Researcher: The target is a helix-turn-helix domain containing protein from an uncultured Caudovirales phage: MSARARATDPWTSMDAAMRVATQPLKSRILYLFEEHRYPLTDEQLIALYRKQAISYRWSLASDSGIRSRRSELVDEGELIDTGRTELTVSGRHTTLWGLPWLLS

The starting nanobody is: QVQLQESGGGLVQAGGSLRLSCAASGRIEDLSVVAWFRQTPGKEREFVAAILIKSGSTLYADSVKGRLTISRGNAKNTVSLQMNVLKPDDTAVYYCAAREITPRYVKSYWGQGTQVTVSS

Predicted complex (target, then binder):
Amino acid sequence: MSARARATDPWTSMDAAMRVATQPLKSRILYLFEEHRYPLTDEQLIALYRKQAISYRWSLASDSGIRSRRSELVDEGELIDTGRTELTVSGRHTTLWGLPWLLS
Amino acid sequence: QVQLQESGGGLVQAGGSLRLSCAASGRIEDLSVVAWFRQTPGKEREFVAAILIKSGSTLYADSVKGRLTISRGNAKNTVSLQMNVLKPDDTAVYYCAAREITPRYVKSYWGQGTQVTVSS
Repeated sequence: MSARARATDPWTSMDAAMRVATQPLKSRILYLFEEHRYPLTDEQLIALYRKQAISYRWSLASDSGIRSRRSELVDEGELIDTGRTELTVSGRHTTLWGLPWLLS
Repeated sequence: QVQLQESGGGLVQAGGSLRLSCAASGRIEDLSVVAWFRQTPGKEREFVAAILIKSGSTLYADSVKGRLTISRGNAKNTVSLQMNVLKPDDTAVYYCAAREITPRYVKSYWGQGTQVTVSS
């Protein structure tokens, strides 16, 4: 089968997600996507993390740390590029990320 | 730790129906998603269907859309897979899987599988 890659296929992503090992910041990020139930841009995720870290007494995380863990979660199939974007205040499109099973 | 036990597999004629059940040893409300996968000998495991526990939303593989239905089961802490208009290609071992997401950890659970055989 020389068909194109299925990296963004919901079925492939769902299978990969069932195997992810725990890492604290990654677990918290996934938890936030689960509780929010809608896709998030990185800026929205960072803002949500800051808010919930105060409420839940989580350790602080830098903006870059959150972006890096989100990127790793995408590489691992735990989060996917939804194919949707949102406009920033500057009018640029930014990616909406999401849990694989919330996008169908 | 959560244990998953599948039941309801068996032999059925093409065009027939079968209902699989997945029983969780703990509270199903603690799980984010429960899913069914299937595997035939010599092939990779493939996704069949999933239900998001908190919302009730469902997701299906294209190959089973319209024929299979995943839902919360009638019994406590169960998820059911109703399988209609079965085809020989649906023959496989069906696995229940679940995922638990908390701020401290993410864990996945798998059942041992139940055989479904569809004869022509």

Modeller: Every structure and binding effect here is a computed prediction, not a measurement.

Researcher: Numbering sequentially along each chain, what happens with the binder mutations L59->Q in CDR2 and R99->K in CDR3?

Modeller: The variant is far more likely to bind, by the model, and both mutations carry forward. L59 lay against the target's W11, W101 and S104; Q59 packs on W101 and hydrogen-bonds to its backbone. K99 keeps arginine's salt bridge to target E78 and its contact with W101, but lets go of A17 and M18. The pose also shifts, so neither mutation can take the credit alone.

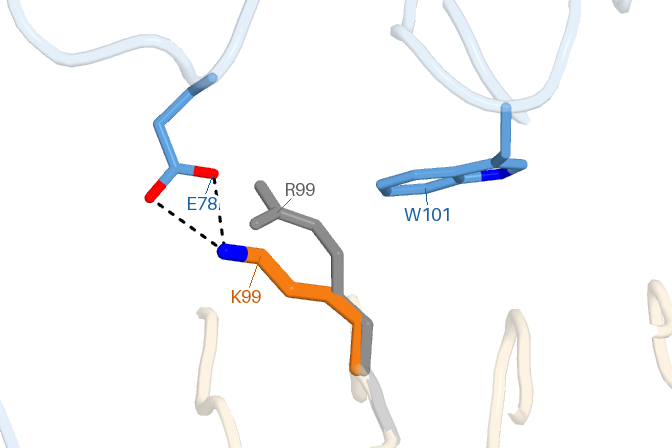
R99->K near target E78 and W101, with the old binder laid onto the new pose, the old side chain gray, the new one orange and target residues blue. The close-ups each come from a single predicted structure, whose polar contacts are dashed; some don't hold up in repeat predictions, and the text doesn't count them.

Researcher: What about S32->Q in CDR1, with T102->W and Y105->V in CDR3?

Modeller: The model makes this much less likely to bind than the best design so far, and finds no reliable pose. S32 had hydrogen-bonded to target E34, while T102 and Y105 only grazed the helix carrying target S27. A longer glutamine may misplace that bond, or tryptophan may crowd the loop.

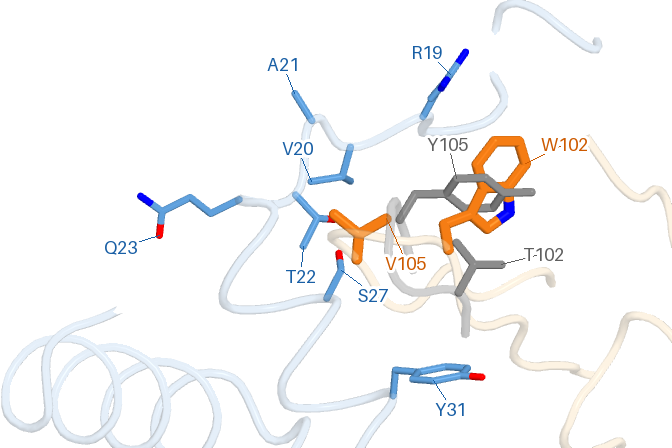
T102->W and Y105->V near target S27 and Y31, with the variant laid onto the earlier pose.

Researcher: And V33->W in CDR1, S55->T in CDR2 and R104->Y in CDR3?

Modeller: Binding becomes more likely in the model, making this the best design so far. V33 reached only the target's W101, whereas W33 spans W11, M14 and W101. A broad ring plausibly suits that hydrophobic patch, though the mutations are not separated. T55 just brushes target R37, and Y104 brushes S27, as arginine did. Binder K54 also gains a salt bridge to target E34.

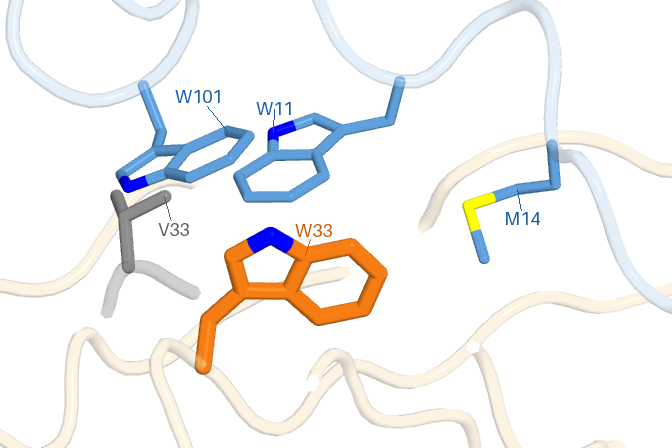
V33->W beside target W11, M14 and W101.

Researcher: How do L52->T in CDR2 and T102->P in CDR3 fare?

Modeller: They leave the design far less likely to bind, by the model, with no dependable pose. L52 rested on the target's W101, and threonine offers that ring less hydrophobic surface. T102 made little contact, but proline restricts the backbone and could distort CDR3.

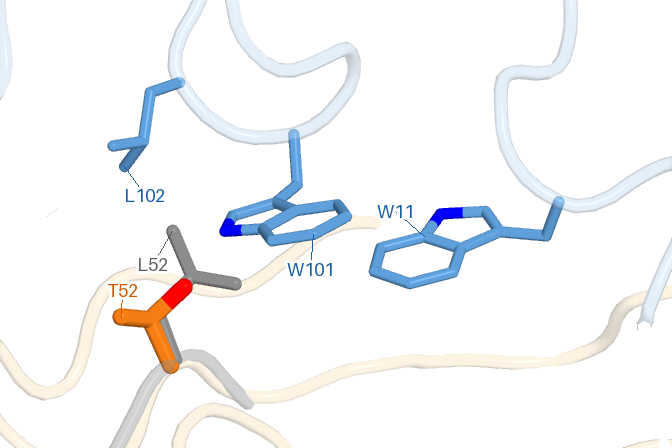
L52->T near target W11, W101 and L102, with the variant laid onto the earlier pose.

Researcher: Suppose the binder takes K54->Y in CDR2 and Y104->L in CDR3.

Modeller: The model rates that less likely to bind. K54 lay against target E34 and formed a salt bridge with it; the uncharged Y54 leans on target R37 instead. L104 skims target S27 just as tyrosine did. The lost charge pair is the more visible explanation, though not a proven one.

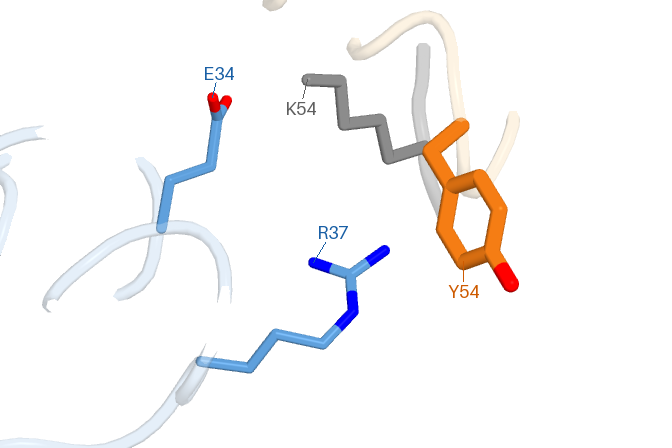
K54->Y near target E34 and R37.

Researcher: What comes of S32->N, Q59->F and P103->D, one in each CDR?

Modeller: The modelled chance of binding falls steeply, and no pose is convincing. Phenylalanine cannot make Q59's hydrogen bonds, which in the best design so far reach both target W11 and the W101 backbone. Aspartate puts a charge where P103 nestled against target Y31 and W58. Asparagine may also disturb S32's bond to target E34, so any of them could be responsible.

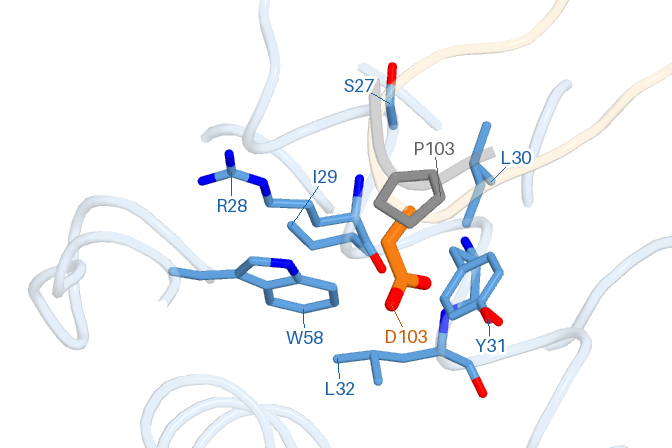
P103->D near target Y31 and W58, with the variant laid onto the earlier pose.

Researcher: What about I101->V and Y105->N, both in CDR3?

Modeller: By the model, this variant is much less likely to bind. Binder I101 touched the target's L30, Y31 and W101; the shorter valine keeps L30 and Y31 but trades W101 for E34. Q59 also loses its bond to the target's W101 backbone, so the hold on that tryptophan seems to loosen. N105, like the tyrosine, hardly meets the target.

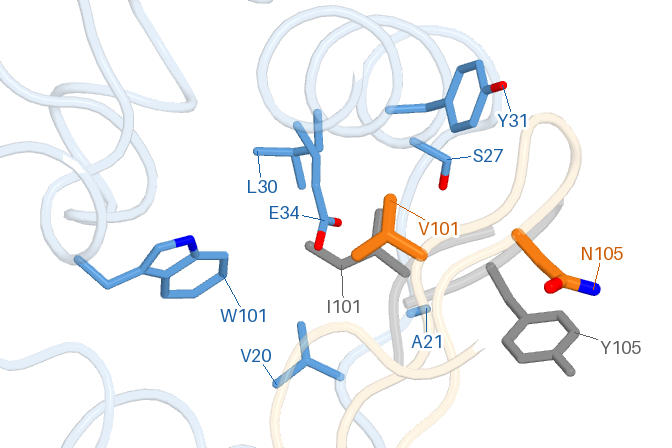
I101->V and Y105->N near target S27, L30, Y31, E34 and W101.

Researcher: And T55->V in CDR2, with T102->P and Y104->N in CDR3?

Modeller: Binding is far less likely in the model, which cannot place the binder with confidence. All three original residues only skirted the target, T55 at R37 and the others around S27, so contacts explain little. Both variants with P102 lose their pose, which hints at loop distortion without isolating it.

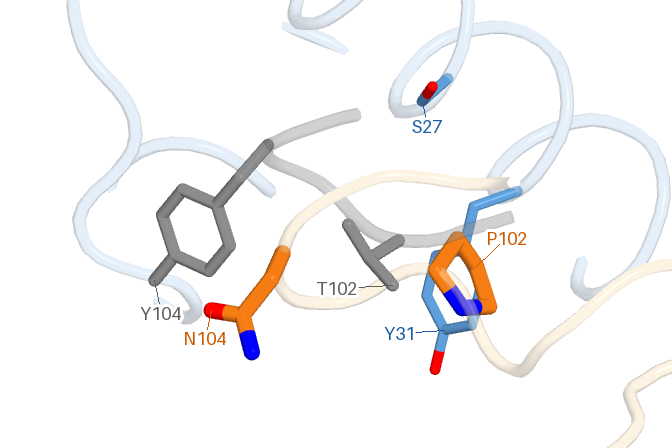
T102->P and Y104->N near target S27 and Y31.

Researcher: How does the binder respond to Q59->S and Y104->H?

Modeller: It becomes much less likely to bind, by the model. S59 touches the target's W101 but makes neither of glutamine's hydrogen bonds, probably because it is too short. Binder K99 also slips off that tryptophan. H104 keeps the same faint contact with target S27.

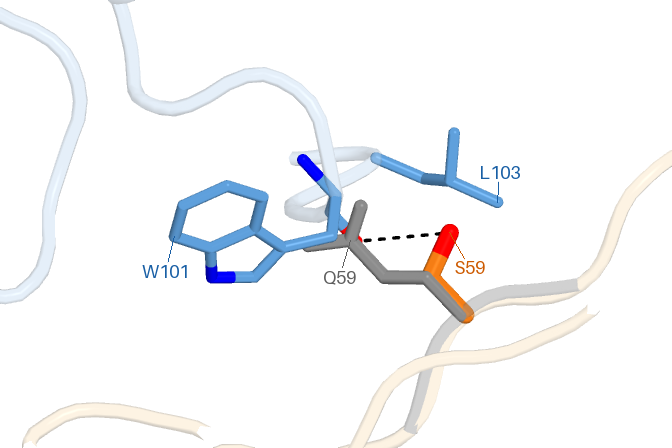
Q59->S near target W101 and L103, with the old binder laid onto the new pose.

Researcher: What do Y105->A and S108->R do in CDR3?

Modeller: The model judges the variant far less likely to bind. S108 had no steady contact, and R108 gains packing on target M14 and a salt bridge to E78. However, binder K54 loses its bridge to target E34, while Q59's backbone bond and K99's packing at target W101 both disappear. Arginine may compete with K99 for E78, or the barely engaged Y105 may have supported the loop.

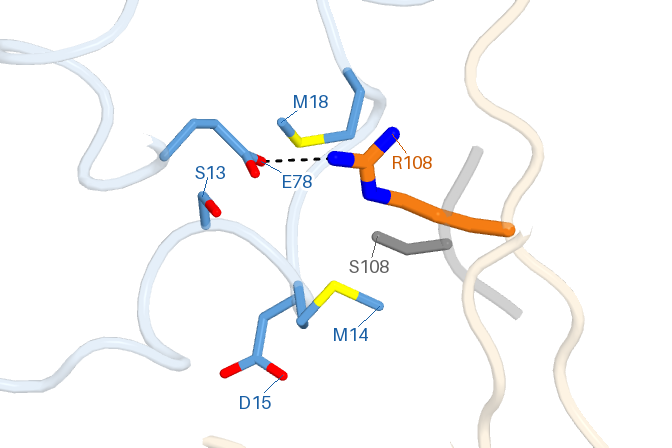
S108->R near target M14, M18 and E78.

Researcher: What if W33->V and Q59->L restore the binder's starting residues there?

Modeller: Predicted binding becomes less likely. V33 and L59 each touch only the target's W101, giving up W33's contacts with W11 and M14 and Q59's hydrogen bonds. The pose shifts, and binder F47 and A50 also leave target W11. New contacts with target L102 and R37 apparently do not make up for uncovering it.

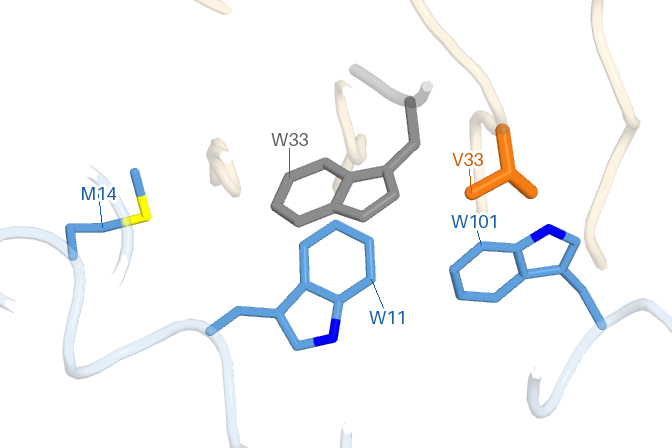
W33->V beside target W11, M14 and W101.

Researcher: And Q59->L paired with Y104->H?

Modeller: That pair is far less likely to bind, by the model, and yields no trustworthy pose. Leucine's side chain cannot hydrogen-bond to target W11 or the W101 backbone. Still, H104 appears in both this variant and the S59 one, so it may share the blame despite tyrosine's marginal contact with target S27.

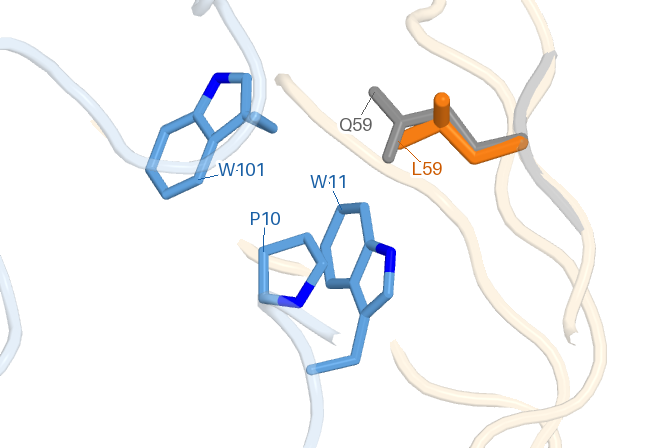
Q59->L near target P10, W11 and W101, with the variant laid onto the earlier pose.

Researcher: What happens with P103->I and V106->T in CDR3?

Modeller: The likelihood of binding drops sharply in the model, and the pose is uncertain. P103 sat against target Y31 and W58, and V106 against S27 and L30. Isoleucine is hydrophobic but lacks proline's backbone constraint, while threonine brings a hydroxyl toward a leucine. Either could unsettle the loop.

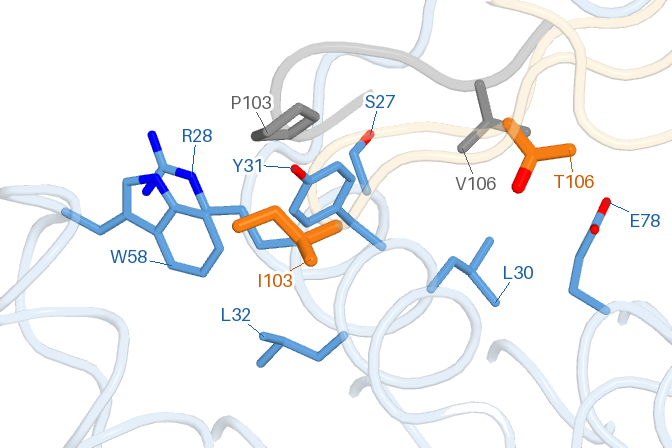
P103->I and V106->T near target S27, L30, Y31 and W58, with the variant laid onto the earlier pose.

Researcher: How about K54->V in CDR2, with P103->V and Y105->E in CDR3?

Modeller: The model finds it much less likely to bind and settles on no clear pose. V54 cannot form lysine's salt bridge to target E34, and E105 adds a charge at the interface's edge. Acidic and hydrophobic replacements for P103 have all accompanied a lost pose, suggesting that its ring matters, although it never changes alone.

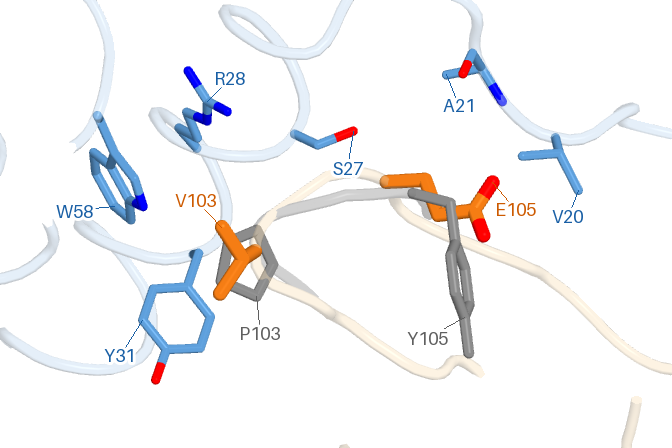
P103->V and Y105->E near target S27, Y31 and W58, with the variant laid onto the earlier pose.

Researcher: What is the effect of K99->R and I101->Y in CDR3?

Modeller: The variant is more likely to bind, by the model, and becomes the best design so far. Binder Y101 keeps isoleucine's contacts with target L30, Y31 and W101 and adds E34, so a larger ring seems to fit. R99 retains the salt bridge to target E78 and packs on M14 and M18 instead of W101. Swaps in both directions at 99 accompany gains, so the positive charge may matter more than which residue supplies it.

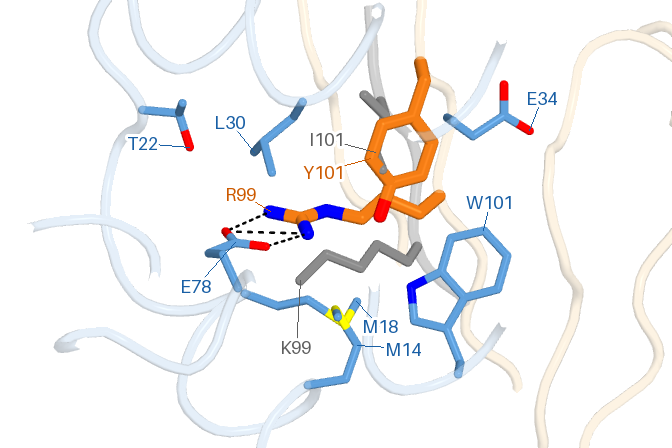
I101->Y and K99->R near target M14, M18, L30, E34, E78 and W101.

Researcher: And A97->L with V106->T, also in CDR3?

Modeller: Modelled binding is far less likely. A97 grazed target M18, and L97 only grazes W11. T106 makes glancing contact where valine packed on target S27 and L30. The pose shifts, breaking the bonds from binder S32 and K54 to target E34, and from Q59 to W11. Leucine's bulk or threonine's polarity may displace the binder.

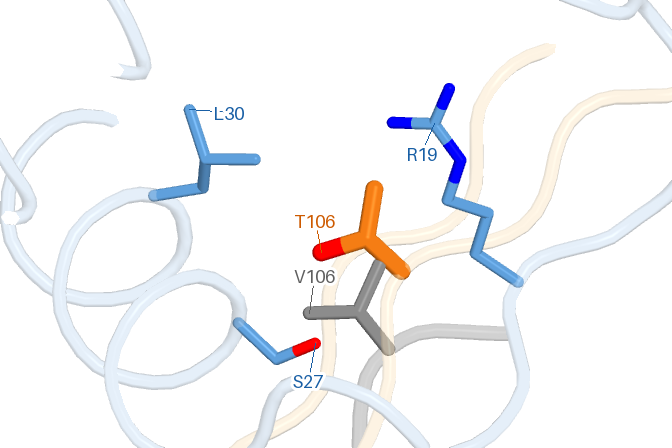
V106->T near target R19, S27 and L30.

Researcher: What do W33->V and Q59->L do now that the binder carries R99 and Y101?

Modeller: Here they make it much less likely to bind, by the model, a larger setback than before. W33 had covered target W11, M14, M18 and W101; V33 and L59 reach only W101, and Q59's hydrogen bonds vanish. As the pose shifts, binder R99 leaves target M18 and K54 loses its bridge to E34, which may explain the greater cost.

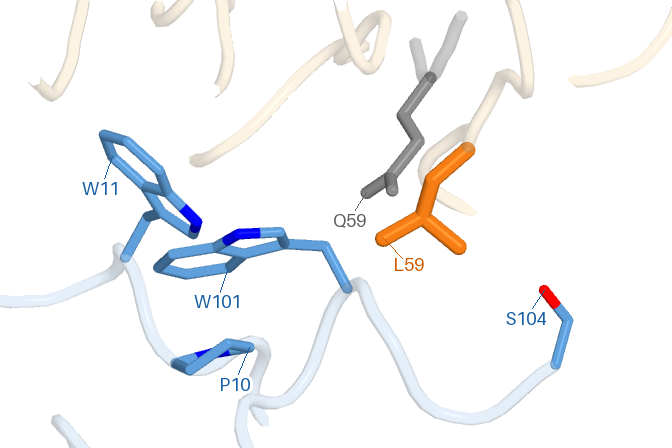
Q59->L near target P10, W11, W101 and S104.

Researcher: Which design comes out best overall?

Modeller: The one carrying V33->W, S55->T, L59->Q, I101->Y and R104->Y, with position 99 back at arginine. The model places it confidently and rates it far more likely to bind than the start: QVQLQESGGGLVQAGGSLRLSCAASGRIEDLSWVAWFRQTPGKEREFVAAILIKTGSTQYADSVKGRLTISRGNAKNTVSLQMNVLKPDDTAVYYCAAREYTPYYVKSYWGQGTQVTVSS

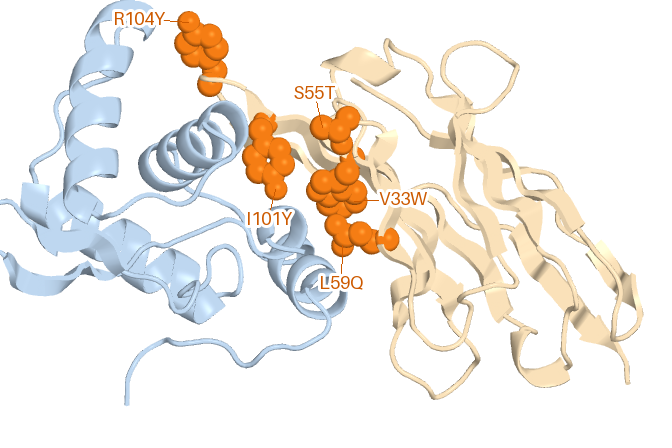
The final complex, with the target pale blue, the binder pale orange and side chains that differ from the start as orange spheres.

Researcher: What does this target want from a binder?

Modeller: The predictions favor broad coverage of its hydrophobic helical surfaces. A large aromatic at binder 33 spans target W11, M14, M18 and W101, supported by binder F47, L52 and W110. Another at binder 101 links target L30 and Y31 with W101. Proline at binder 103 suits target Y31, Y56 and W58, and valine at 106 suits S27 and L30.

They also favor well-placed polar partners. Glutamine at binder 59 hydrogen-bonds to target W11 and the W101 backbone, and serine at 32 to E34. Positive side chains at binder 45, 54 and 99 pair with target D15, E34 and E78, respectively.

Since mutations come in groups, the cautions are inferences. The predictions argue against shrinking binder 33, 52 or 101, replacing Q59 or P103, removing the charge at 54, or introducing L97, P102, T106 or R108. Even binder 104 and 105, which hardly touch the target, deserve care: every variant that replaces either tyrosine is predicted to be less likely to bind.